Target, a bacterial phosphoribosyl-AMP cyclohydrolase: MRPDFERNGGLIRVIAQDAVTYEVLMDAFMSEEAFDETMRTGRVVYYSRSRMRIWRKGEESGHVQLVRSIRINCNRDALLILVEQVGLAACHDGYRSCYYREITDDGWKVISERVFDPQVVYGKKGT

Starting antibody Fv: VH: QVQLQQPGTELVKPGASVKLSCKASGYTFTFYADHWVKQRPGQGLEWIGHIIDLVDLINYNEKFKRMATLTVDKSSSTAYMQLSSLTSEDSAVYYCARNSLTYGGAMEYWGQGTSVTVSS VL: EIQMTQTTSSLSASLGDRVTISCRASQDVSYLLNWYQQKPDGTVKLLIYYASRLYSGVPSRFSGSGSGTDYSLTISNLEQEDIATYFCQQNDSKVWTFGGGTKLEIK

The two are predicted to dock like this:
Amino acid sequence: MRPDFERNGGLIRVIAQDAVTYEVLMDAFMSEEAFDETMRTGRVVYYSRSRMRIWRKGEESGHVQLVRSIRINCNRDALLILVEQVGLAACHDGYRSCYYREITDDGWKVISERVFDPQVVYGKKGT
Amino acid sequence: QVQLQQPGTELVKPGASVKLSCKASGYTFTFYADHWVKQRPGQGLEWIGHIIDLVDLINYNEKFKRMATLTVDKSSSTAYMQLSSLTSEDSAVYYCARNSLTYGGAMEYWGQGTSVTVSS
Amino acid sequence: EIQMTQTTSSLSASLGDRVTISCRASQDVSYLLNWYQQKPDGTVKLLIYYASRLYSGVPSRFSGSGSGTDYSLTISNLEQEDIATYFCQQNDSKVWTFGGGTKLEIK
């Protein structure tokens, strides 16, 4: 059985979740090519819609996501991937999770601590 | 827990084909991937290819693509590699290996190898 | 295809020694590098995956390190059972390749 890439124009949604803590780390998209590379390598590979190309998350920083379990939704158009997040952060903004803001009575609040400085890691490369 | 059983030896004539088997026990048939590796005496290991049957994916090393065919029989928990048009250069030990999803990039369990001898 | 080089084909050491086995890739393999142990009887076991992750059940005296094109396996406090040939292997490309192996003997 393969994911249904045709349902949403060649892409499926992927949610990456920490395999130990079950923290949701991020969500992104996966093309059929990215899915096949993920299966071959055991490292999660995404598709960047903004750049229109394969996104090998962490290939430069070393902050890759190692596959521990893959679940598919009932429509076969989304994956939940339980991962070991190598390094401290899944998020480009330096947080463990991209879901670091929570709505409160006083508005959106940052609810976690930054685990690295994005300016040091990404600032000089422009990405 | 997982054991991969391979025949110990196969004696084959030049130009013939052989079908090598790799039977799993202790794990029924939700294996993630089945790999095949060649080792000639005094030489290193060569990856032949793998089959990830659950997602209908087969990848070959181009060097072996013309002579090797990988299949899986889920009902018997057995992986197969057929080698065709054998020559003396194909005399080697052939290992099967398998991995779970967690180690999808690494060959986790190995069989003991089948020694294939091609001679006239 | 990515070529993997283990320049030391054979190594002798004493029990209790620390040994380091080197592996060089012809291009950056982005930590997608694994280490295997092949015993003299032909038995092969996974030791290290993703450059530095210890496989379940492998003694902690084994460790892996490296990045880019240069990787190494270190065995501390060498034991008799560590007599084997050690292979590195990359899985960054579609075609997986092994190093030539480093045979370890104990004096």
């Amino acid at each position: 059985m393969r994911p249904d890439f045709e349902r949403n124009g060649g892409l499926i949604r992927v949610i990456a979740q920490d395999a130990v803590t079950y923290e949701v780390l991020m969500d992104a998209f996966m093309s059929e090519e990215a899915f096949d590379e993920t299966m071959r390598t055991g490292r999660v590979v995404y598709y960047s819609r903004s750049r229109m190309r394969i996104w090998r998350k962490g290939e430069e920083s070393g902050h890759v996501q190692l596959v521990r379990s893959i679940r598919i939704n009932c429509n076969r158009d989304a994956l939940l991937i339980l991962v070991e997040q190598v390094g401290l952060a899944a998020c480009h903004d330096g947080y463990r999770s991209c879901y670091y803001r929570e709505i409160t009575d006083d508005g959106w609040k940052v609810i976690s601590e930054r685990v690295f400085d994005p300016q040091v890691v990404y600032g000089k490369k422009g990405t | 827990q997982v054991q991969l059983q391979q025949p110990g030896t196969e004696l084959v004539k030049p130009g013939a084909s052989v079908k090598l088997s790799c039977k799993a026990s202790g794990y029924t048939f939700t294996f993630y991937a089945d790999h095949w590796v060649k080792q000639r005496p005094g030489q290193g290991l060569e990856w032949i290819g793998h089959i990830i049957d659950l997602v209908d994916l087969i990848n070959y090393n181009e060097k072996f693509k013309r002579m090797a065919t990988l299949t899986v029989d889920k009902s018997s928990s057995t992986a197969y590699m057929q080698l065709s048009s054998l020559t003396s250069e194909d005399s080697a030990v052939y290992y099967c290996a398998r991995n779970s999803l967690t180690y999808g990039g690494a060959m986790e369990y190995w069989g003991q190898g089948t020694s294939v001898t091609v001679s006239s | 295809e990515i070529q993997m080089t283990q320049t030391t084909s054979s190594l002798s050491a004493s029990l209790g020694d620390r040994v380091t086995i080197s592996c060089r890739a012809s291009q950056d393999v982005s930590y997608l590098l694994n280490w295997y142990q092949q015993k003299p009887d032909g038995t092969v076991k996974l030791l290290i995956y993703y450059a530095s992750r210890l496989y379940s059940g492998v003694p902690s005296r084994f460790s892996g390190s490296g990045s880019g094109t240069d990787y190494s396996l270190t065995i501390s406090n060498l034991e008799q059972e560590d007599i084997a040939t050690y292979f590195c292997q990359q899985n960054d490309s579609k075609v997986w390749t092994f190093g030539g192996g480093t045979k370890l003997e104990i004096k």

The site spans a helix carrying Phe35, Asp36, Met39, Arg40 and Thr41, loop residues including Met1, Arg2, Gly42, Arg43 and Glu59, and strand residues Leu66 to Ile70 and Glu84. Antibody residues are marked HC (heavy chain) or LC (light chain) and numbered sequentially along each chain; unmarked residues are the target's. All complexes here are computer models, so every binding outcome is a prediction, not a measurement. Each mutant is made from the reference, the best design so far.

Problem: HC Val55, in CDR-H2, rests on Phe35 and Met39, its backbone hydrogen-bonding to Arg2. LC Arg53, in CDR-L2, salt-bridges Glu84. Should HC Val55 to Thr with LC Arg53 to Met go into affinity maturation?

Solution: No; predicted binding falls sharply. The mutant has no reliable pose, so its contacts are unknown. Added polarity at a greasy patch, loss of the salt bridge, or both could be responsible.

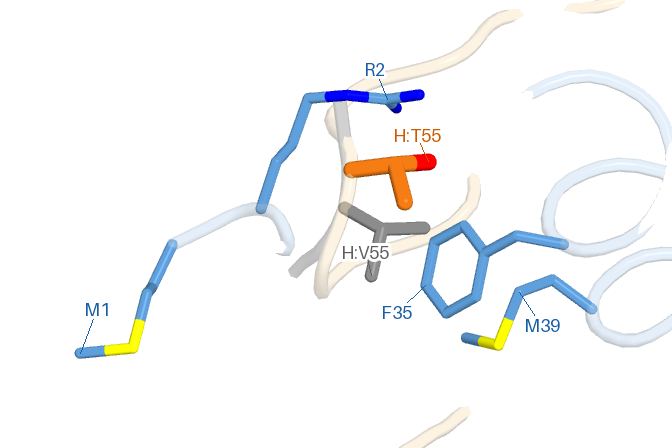
HC Val55 to Thr beside Arg2, Phe35 and Met39, with the old side chain gray, the new one orange and target residues blue. Each close-up shows one of several predicted models, with close polar atoms joined by dashes; a bond that most other predictions lack is treated as absent in the text.

Problem: HC Leu54 makes a backbone-to-backbone hydrogen bond with Met1, and LC Trp96, in CDR-L3, grazes Arg40. Does combining HC Leu54 to Ala and LC Trp96 to Tyr give a stronger or weaker binder?

Solution: Stronger, by prediction, and this becomes the reference. HC Ala54 keeps the bond, which needs no side chain, while LC Tyr96 hydrogen-bonds to the Arg40 backbone. LC Tyr31 leaves Gly62. The new bond may help, though neither substitution is tested alone.

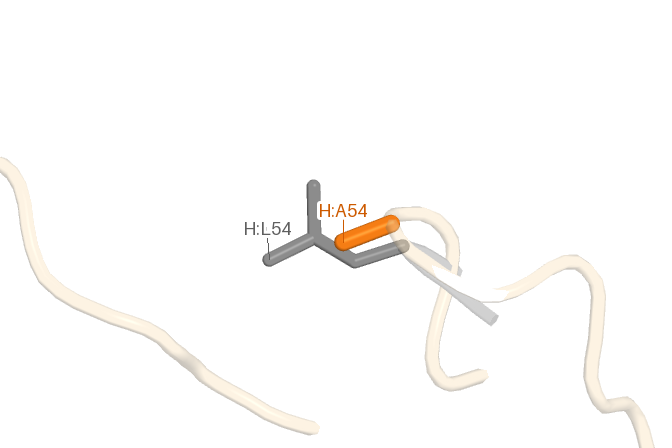
HC Leu54 to Ala, with no target residue near enough to draw.

Problem: HC Phe31, in CDR-H1, lies against Met39, and LC Leu32, in CDR-L1, against Thr41. Could you check whether HC Phe31 to Trp with LC Leu32 to Lys gives the target a stronger partner?

Solution: No, a much weaker one is predicted. HC Trp31 finds no lasting contact. LC Lys32 pairs with Glu59 but sits near the positive Arg56. Lost nonpolar packing and repulsion may outweigh the contacts gained here and elsewhere.

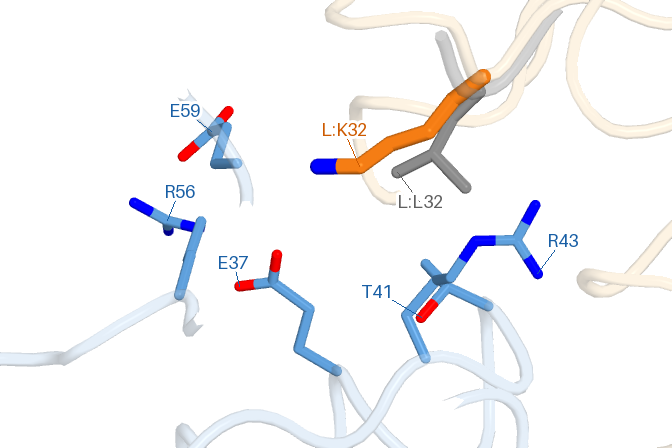
LC Leu32 to Lys among Thr41, Arg43, Arg56 and Glu59.

Problem: In CDR-L3, LC Asp92 now sits near the similarly charged Glu37, and LC Val95 has no stable target contact. What is the call on LC Asp92 to Tyr with LC Val95 to Ser: keep, cut or indifferent?

Solution: Keep; modelled binding improves, and both enter the reference. LC Tyr92 hydrogen-bonds to Glu59 and, through its backbone, to Arg40. LC Ser30 gains contacts with Arg43 and Glu59, while LC Ser95 stays unengaged. Trading repulsion for hydrogen bonds is a plausible explanation, although the substitutions are not separated.

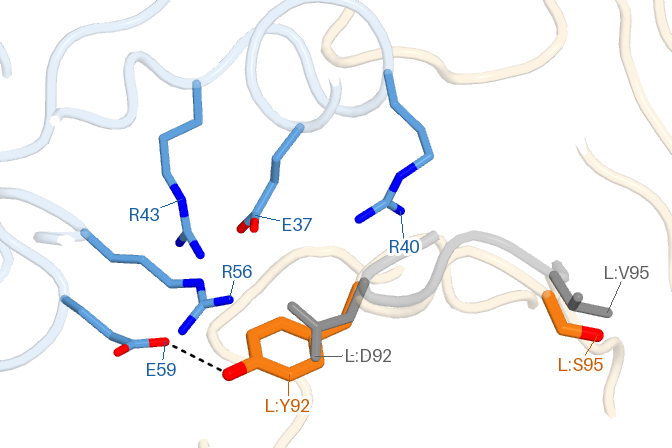
LC Asp92 to Tyr and LC Val95 to Ser, with Glu37, Arg40, Arg43 and Glu59.

Problem: HC Val55 still covers Phe35 and Met39 and bonds to Arg2 through its backbone. Should HC Val55 to Asp go forward?

Solution: No; it is predicted to undermine binding badly. HC Asp55 salt-bridges Arg2, but gives up Met39 and approaches the negative Asp36. LC Tyr92 also loses its bond to Glu59. This lone substitution suggests that a salt bridge cannot replace nonpolar packing here.

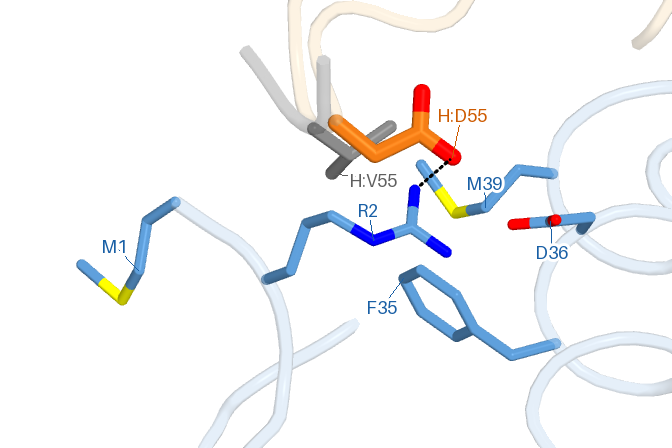
HC Val55 to Asp beside Arg2, Phe35, Asp36 and Met39.

Problem: HC Val55 occupies that same patch, and the LC Asn91 backbone hydrogen-bonds to Arg40. Is the mutant with HC Val55 to Trp and LC Asn91 to Gln stronger or weaker?

Solution: Weaker, in the model. Both backbone bonds survive, and HC Trp55 adds packing against Met1 and Arg2. However, HC Ile52 loses Met39 and HC Asp56 loses Arg2. The large ring may displace its neighbours, though LC Gln91 could also contribute.

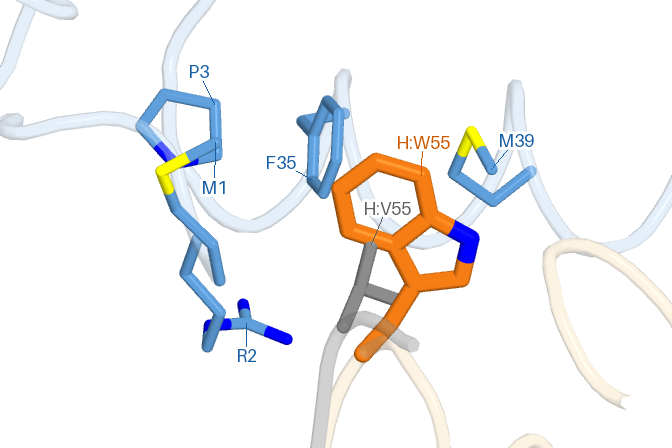
HC Val55 to Trp among Met1, Arg2, Phe35 and Met39.

Problem: HC Gly104, in CDR-H3, only brushes Arg40, Thr41 and Gly42. LC Ser30 touches Glu59 and hydrogen-bonds to Arg43 through backbone and side chain. Does HC Gly104 to Leu with LC Ser30 to Tyr make a stronger partner?

Solution: No, about an equivalent one by prediction, so the reference stands. HC Leu104 reaches Gly42 and Leu66, while LC Tyr30 keeps the Glu59 contact but loses the side-chain bond to Arg43. Gain and loss may cancel.

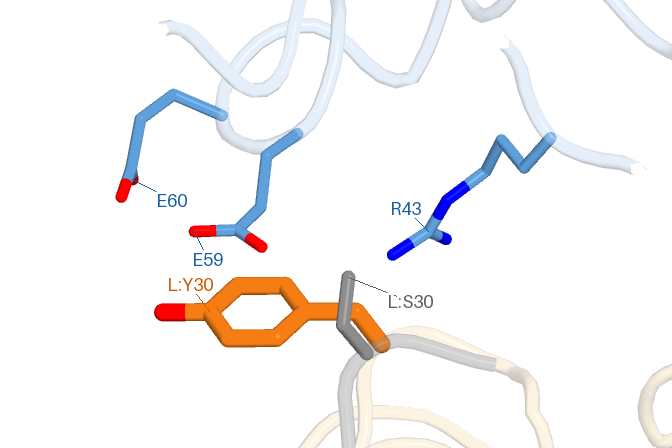
LC Ser30 to Tyr near Arg43, Glu59 and Glu60.

Problem: HC Gly104 has no side chain to offer Arg40, Thr41 or Gly42. Keep, cut or indifferent on HC Gly104 to Gln?

Solution: Keep; computed binding improves, making this the reference. HC Gln104 settles against Gly42 and Leu66 and hydrogen-bonds to the Gly42 backbone. HC Leu101 gains contact with Ser69 and HC Thr102 with Arg68, though LC Tyr50 leaves Val64. Glutamine probably suits this spot because it both fills space and satisfies a backbone polar group.

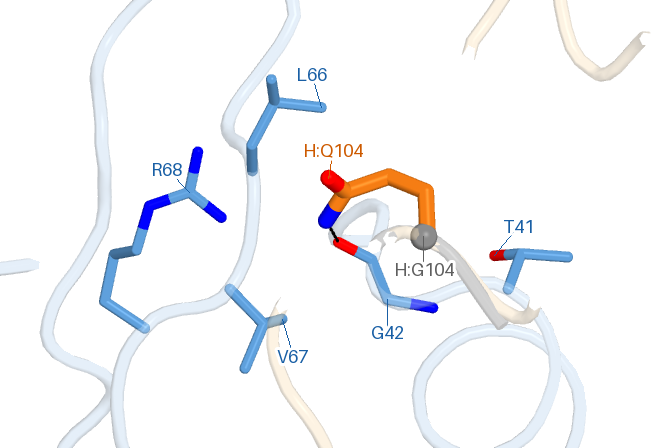
HC Gly104 to Gln with Thr41, Gly42, Leu66 and Arg68.

Problem: LC Ser30 hydrogen-bonds to Arg43, and LC Leu32 leans on Thr41 and Arg43. Should LC Ser30 to Asp with LC Leu32 to Phe go into affinity maturation?

Solution: Optional; predicted binding hardly moves, and the reference is unchanged. LC Phe32 covers the same residues as leucine. LC Asp30 salt-bridges Arg43 but lies near Glu59, so attraction and repulsion may balance.

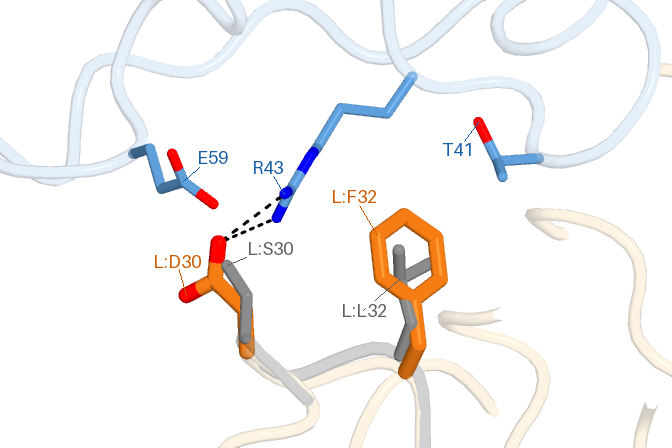
LC Ser30 to Asp and LC Leu32 to Phe beside Thr41, Arg43 and Glu59.

Problem: LC Tyr50, in CDR-L2, hydrogen-bonds to Arg43 and lies against it and Leu66. LC Tyr96 rests on Arg40. Are LC Tyr50 to Asp and LC Tyr96 to Ile together stronger or weaker than the reference?

Solution: Weaker, as modelled. LC Asp50 salt-bridges Arg43 but loses the ring's packing, and LC Ile96 no longer holds Arg40. CDR-H3 contacts also shift. The new charge pair apparently cannot make up for the missing aromatic surfaces.

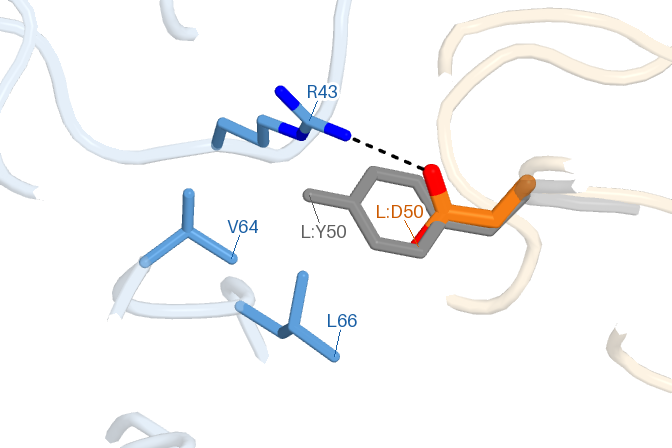
LC Tyr50 to Asp near Arg43, Val64 and Leu66.

Problem: HC Tyr32, in CDR-H1, now lacks a persistent contact. HC Thr102 touches Arg68 and bonds to it through its backbone. Could HC Tyr32 to Phe with HC Thr102 to Ile give a stronger partner?

Solution: No, a comparable one is expected, and neither is adopted. HC Ile102 preserves the Arg68 contacts, suggesting the threonine hydroxyl is dispensable. HC Phe32 picks up Met39 without evident overall benefit.

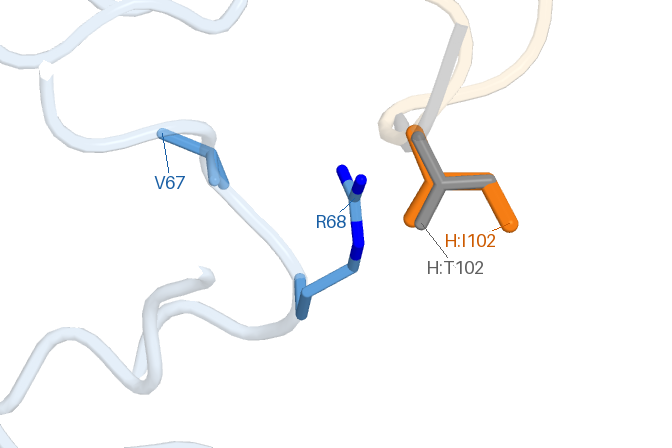
HC Thr102 to Ile beside Val67 and Arg68.

Problem: In CDR-H3, HC Leu101 nestles against Val67, Ser69 and Ile70, while HC Gly105 skims Arg40 and Thr41. What is the call on HC Leu101 to Arg with HC Gly105 to Leu?

Solution: Cut; predicted binding worsens greatly. HC Arg101 bonds to the Arg68 backbone but abandons leucine's packing. HC Leu105 presses on Arg40, Thr41 and Gly42, while HC Thr102 loses Arg68 and HC Gln104 loses packing on Gly42. Either larger side chain might unseat the loop.

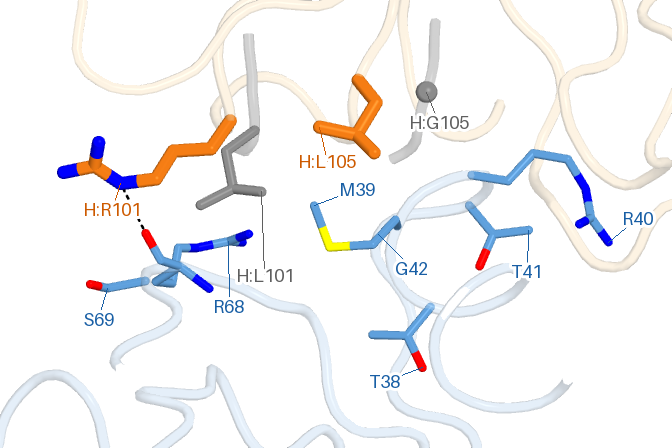
HC Leu101 to Arg and HC Gly105 to Leu, with Arg40, Thr41, Gly42, Arg68 and Ser69.

Problem: HC Tyr32 has no stable target contact, and LC Asn91 bonds to Arg40 through its backbone. Should HC Tyr32 to Glu with LC Asn91 to Leu go forward?

Solution: No; the prediction is far poorer, with no dependable pose. The earlier contacts do not explain this, since neither original side chain shows a firm hold on the target. They might instead support the antibody's loops.

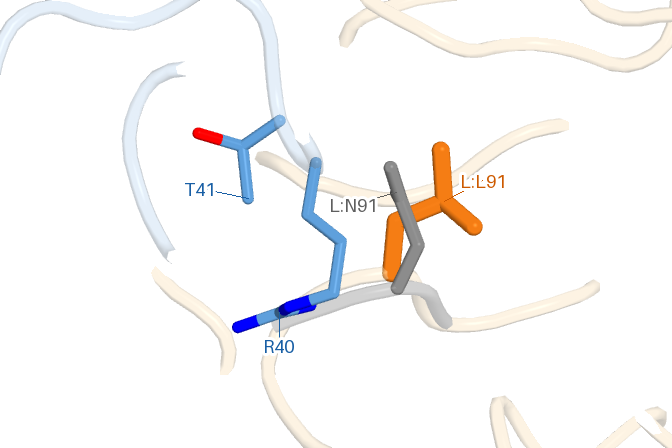
LC Asn91 to Leu, overlaid on the reference pose, beside Arg40 and Thr41.

Problem: HC Ile52, in CDR-H2, contacts Met39, and LC Lys94, in CDR-L3, lies along Arg40. Does HC Ile52 to Trp with LC Lys94 to Gln bind more strongly or more weakly?

Solution: More weakly, by prediction. HC Trp52 retains Met39, but LC Gln94 scarcely reaches Arg40, and HC His50 and LC Ser93 lose their contacts with it. A looser grip on Arg40 may outweigh gains elsewhere.

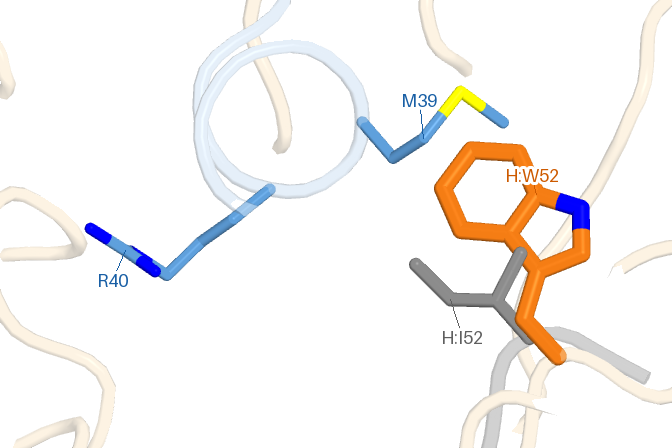
HC Ile52 to Trp beside Met39 and Arg40.

The best design carries HC Leu54 to Ala, HC Gly104 to Gln, LC Asp92 to Tyr, LC Val95 to Ser and LC Trp96 to Tyr. It has a confidently modelled interface and is predicted to bind far better than the start.

Final sequence: VH: QVQLQQPGTELVKPGASVKLSCKASGYTFTFYADHWVKQRPGQGLEWIGHIIDAVDLINYNEKFKRMATLTVDKSSSTAYMQLSSLTSEDSAVYYCARNSLTYQGAMEYWGQGTSVTVSS VL: EIQMTQTTSSLSASLGDRVTISCRASQDVSYLLNWYQQKPDGTVKLLIYYASRLYSGVPSRFSGSGSGTDYSLTISNLEQEDIATYFCQQNYSKSYTFGGGTKLEIK

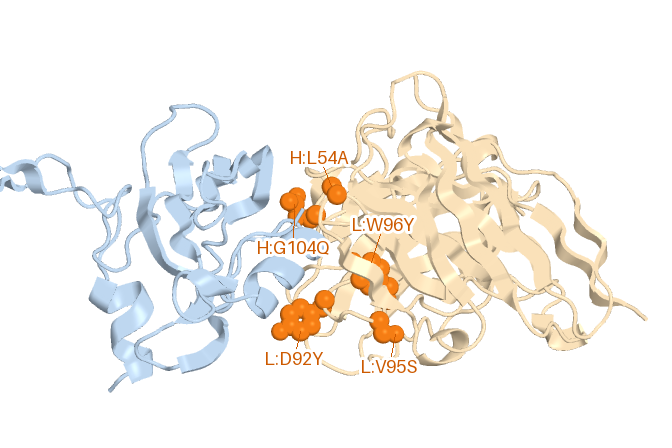
The final complex, with the target pale blue, the antibody pale orange and side chains that differ from the start as orange spheres.

For this target, the predictions favor nonpolar packing supported by neutral hydrogen bonds. Phe35 and Met39 suit compact hydrophobic residues, HC Val55 and HC Ile52, while Val67 and Ile70 suit HC Leu101. Gly42 and Leu66 reward the reach and polar tip of HC Gln104, the only gain traced to a single substitution. Around Arg40, Arg43 and Glu59, the favored design places tyrosines at LC 50, 92 and 96, with LC Lys94 along Arg40 and leucine or phenylalanine at LC 32. It also retains LC Arg53 opposite Glu84. HC 54 and HC 102 bond through their backbones and appear more tolerant.

The predictions argue against trading packing for a salt bridge, especially where a like charge lies nearby. On the less certain evidence of paired substitutions, they also discourage extra bulk at HC 31, 52, 55 and 105, a charge at HC 32 or 101, and replacing LC Asn91.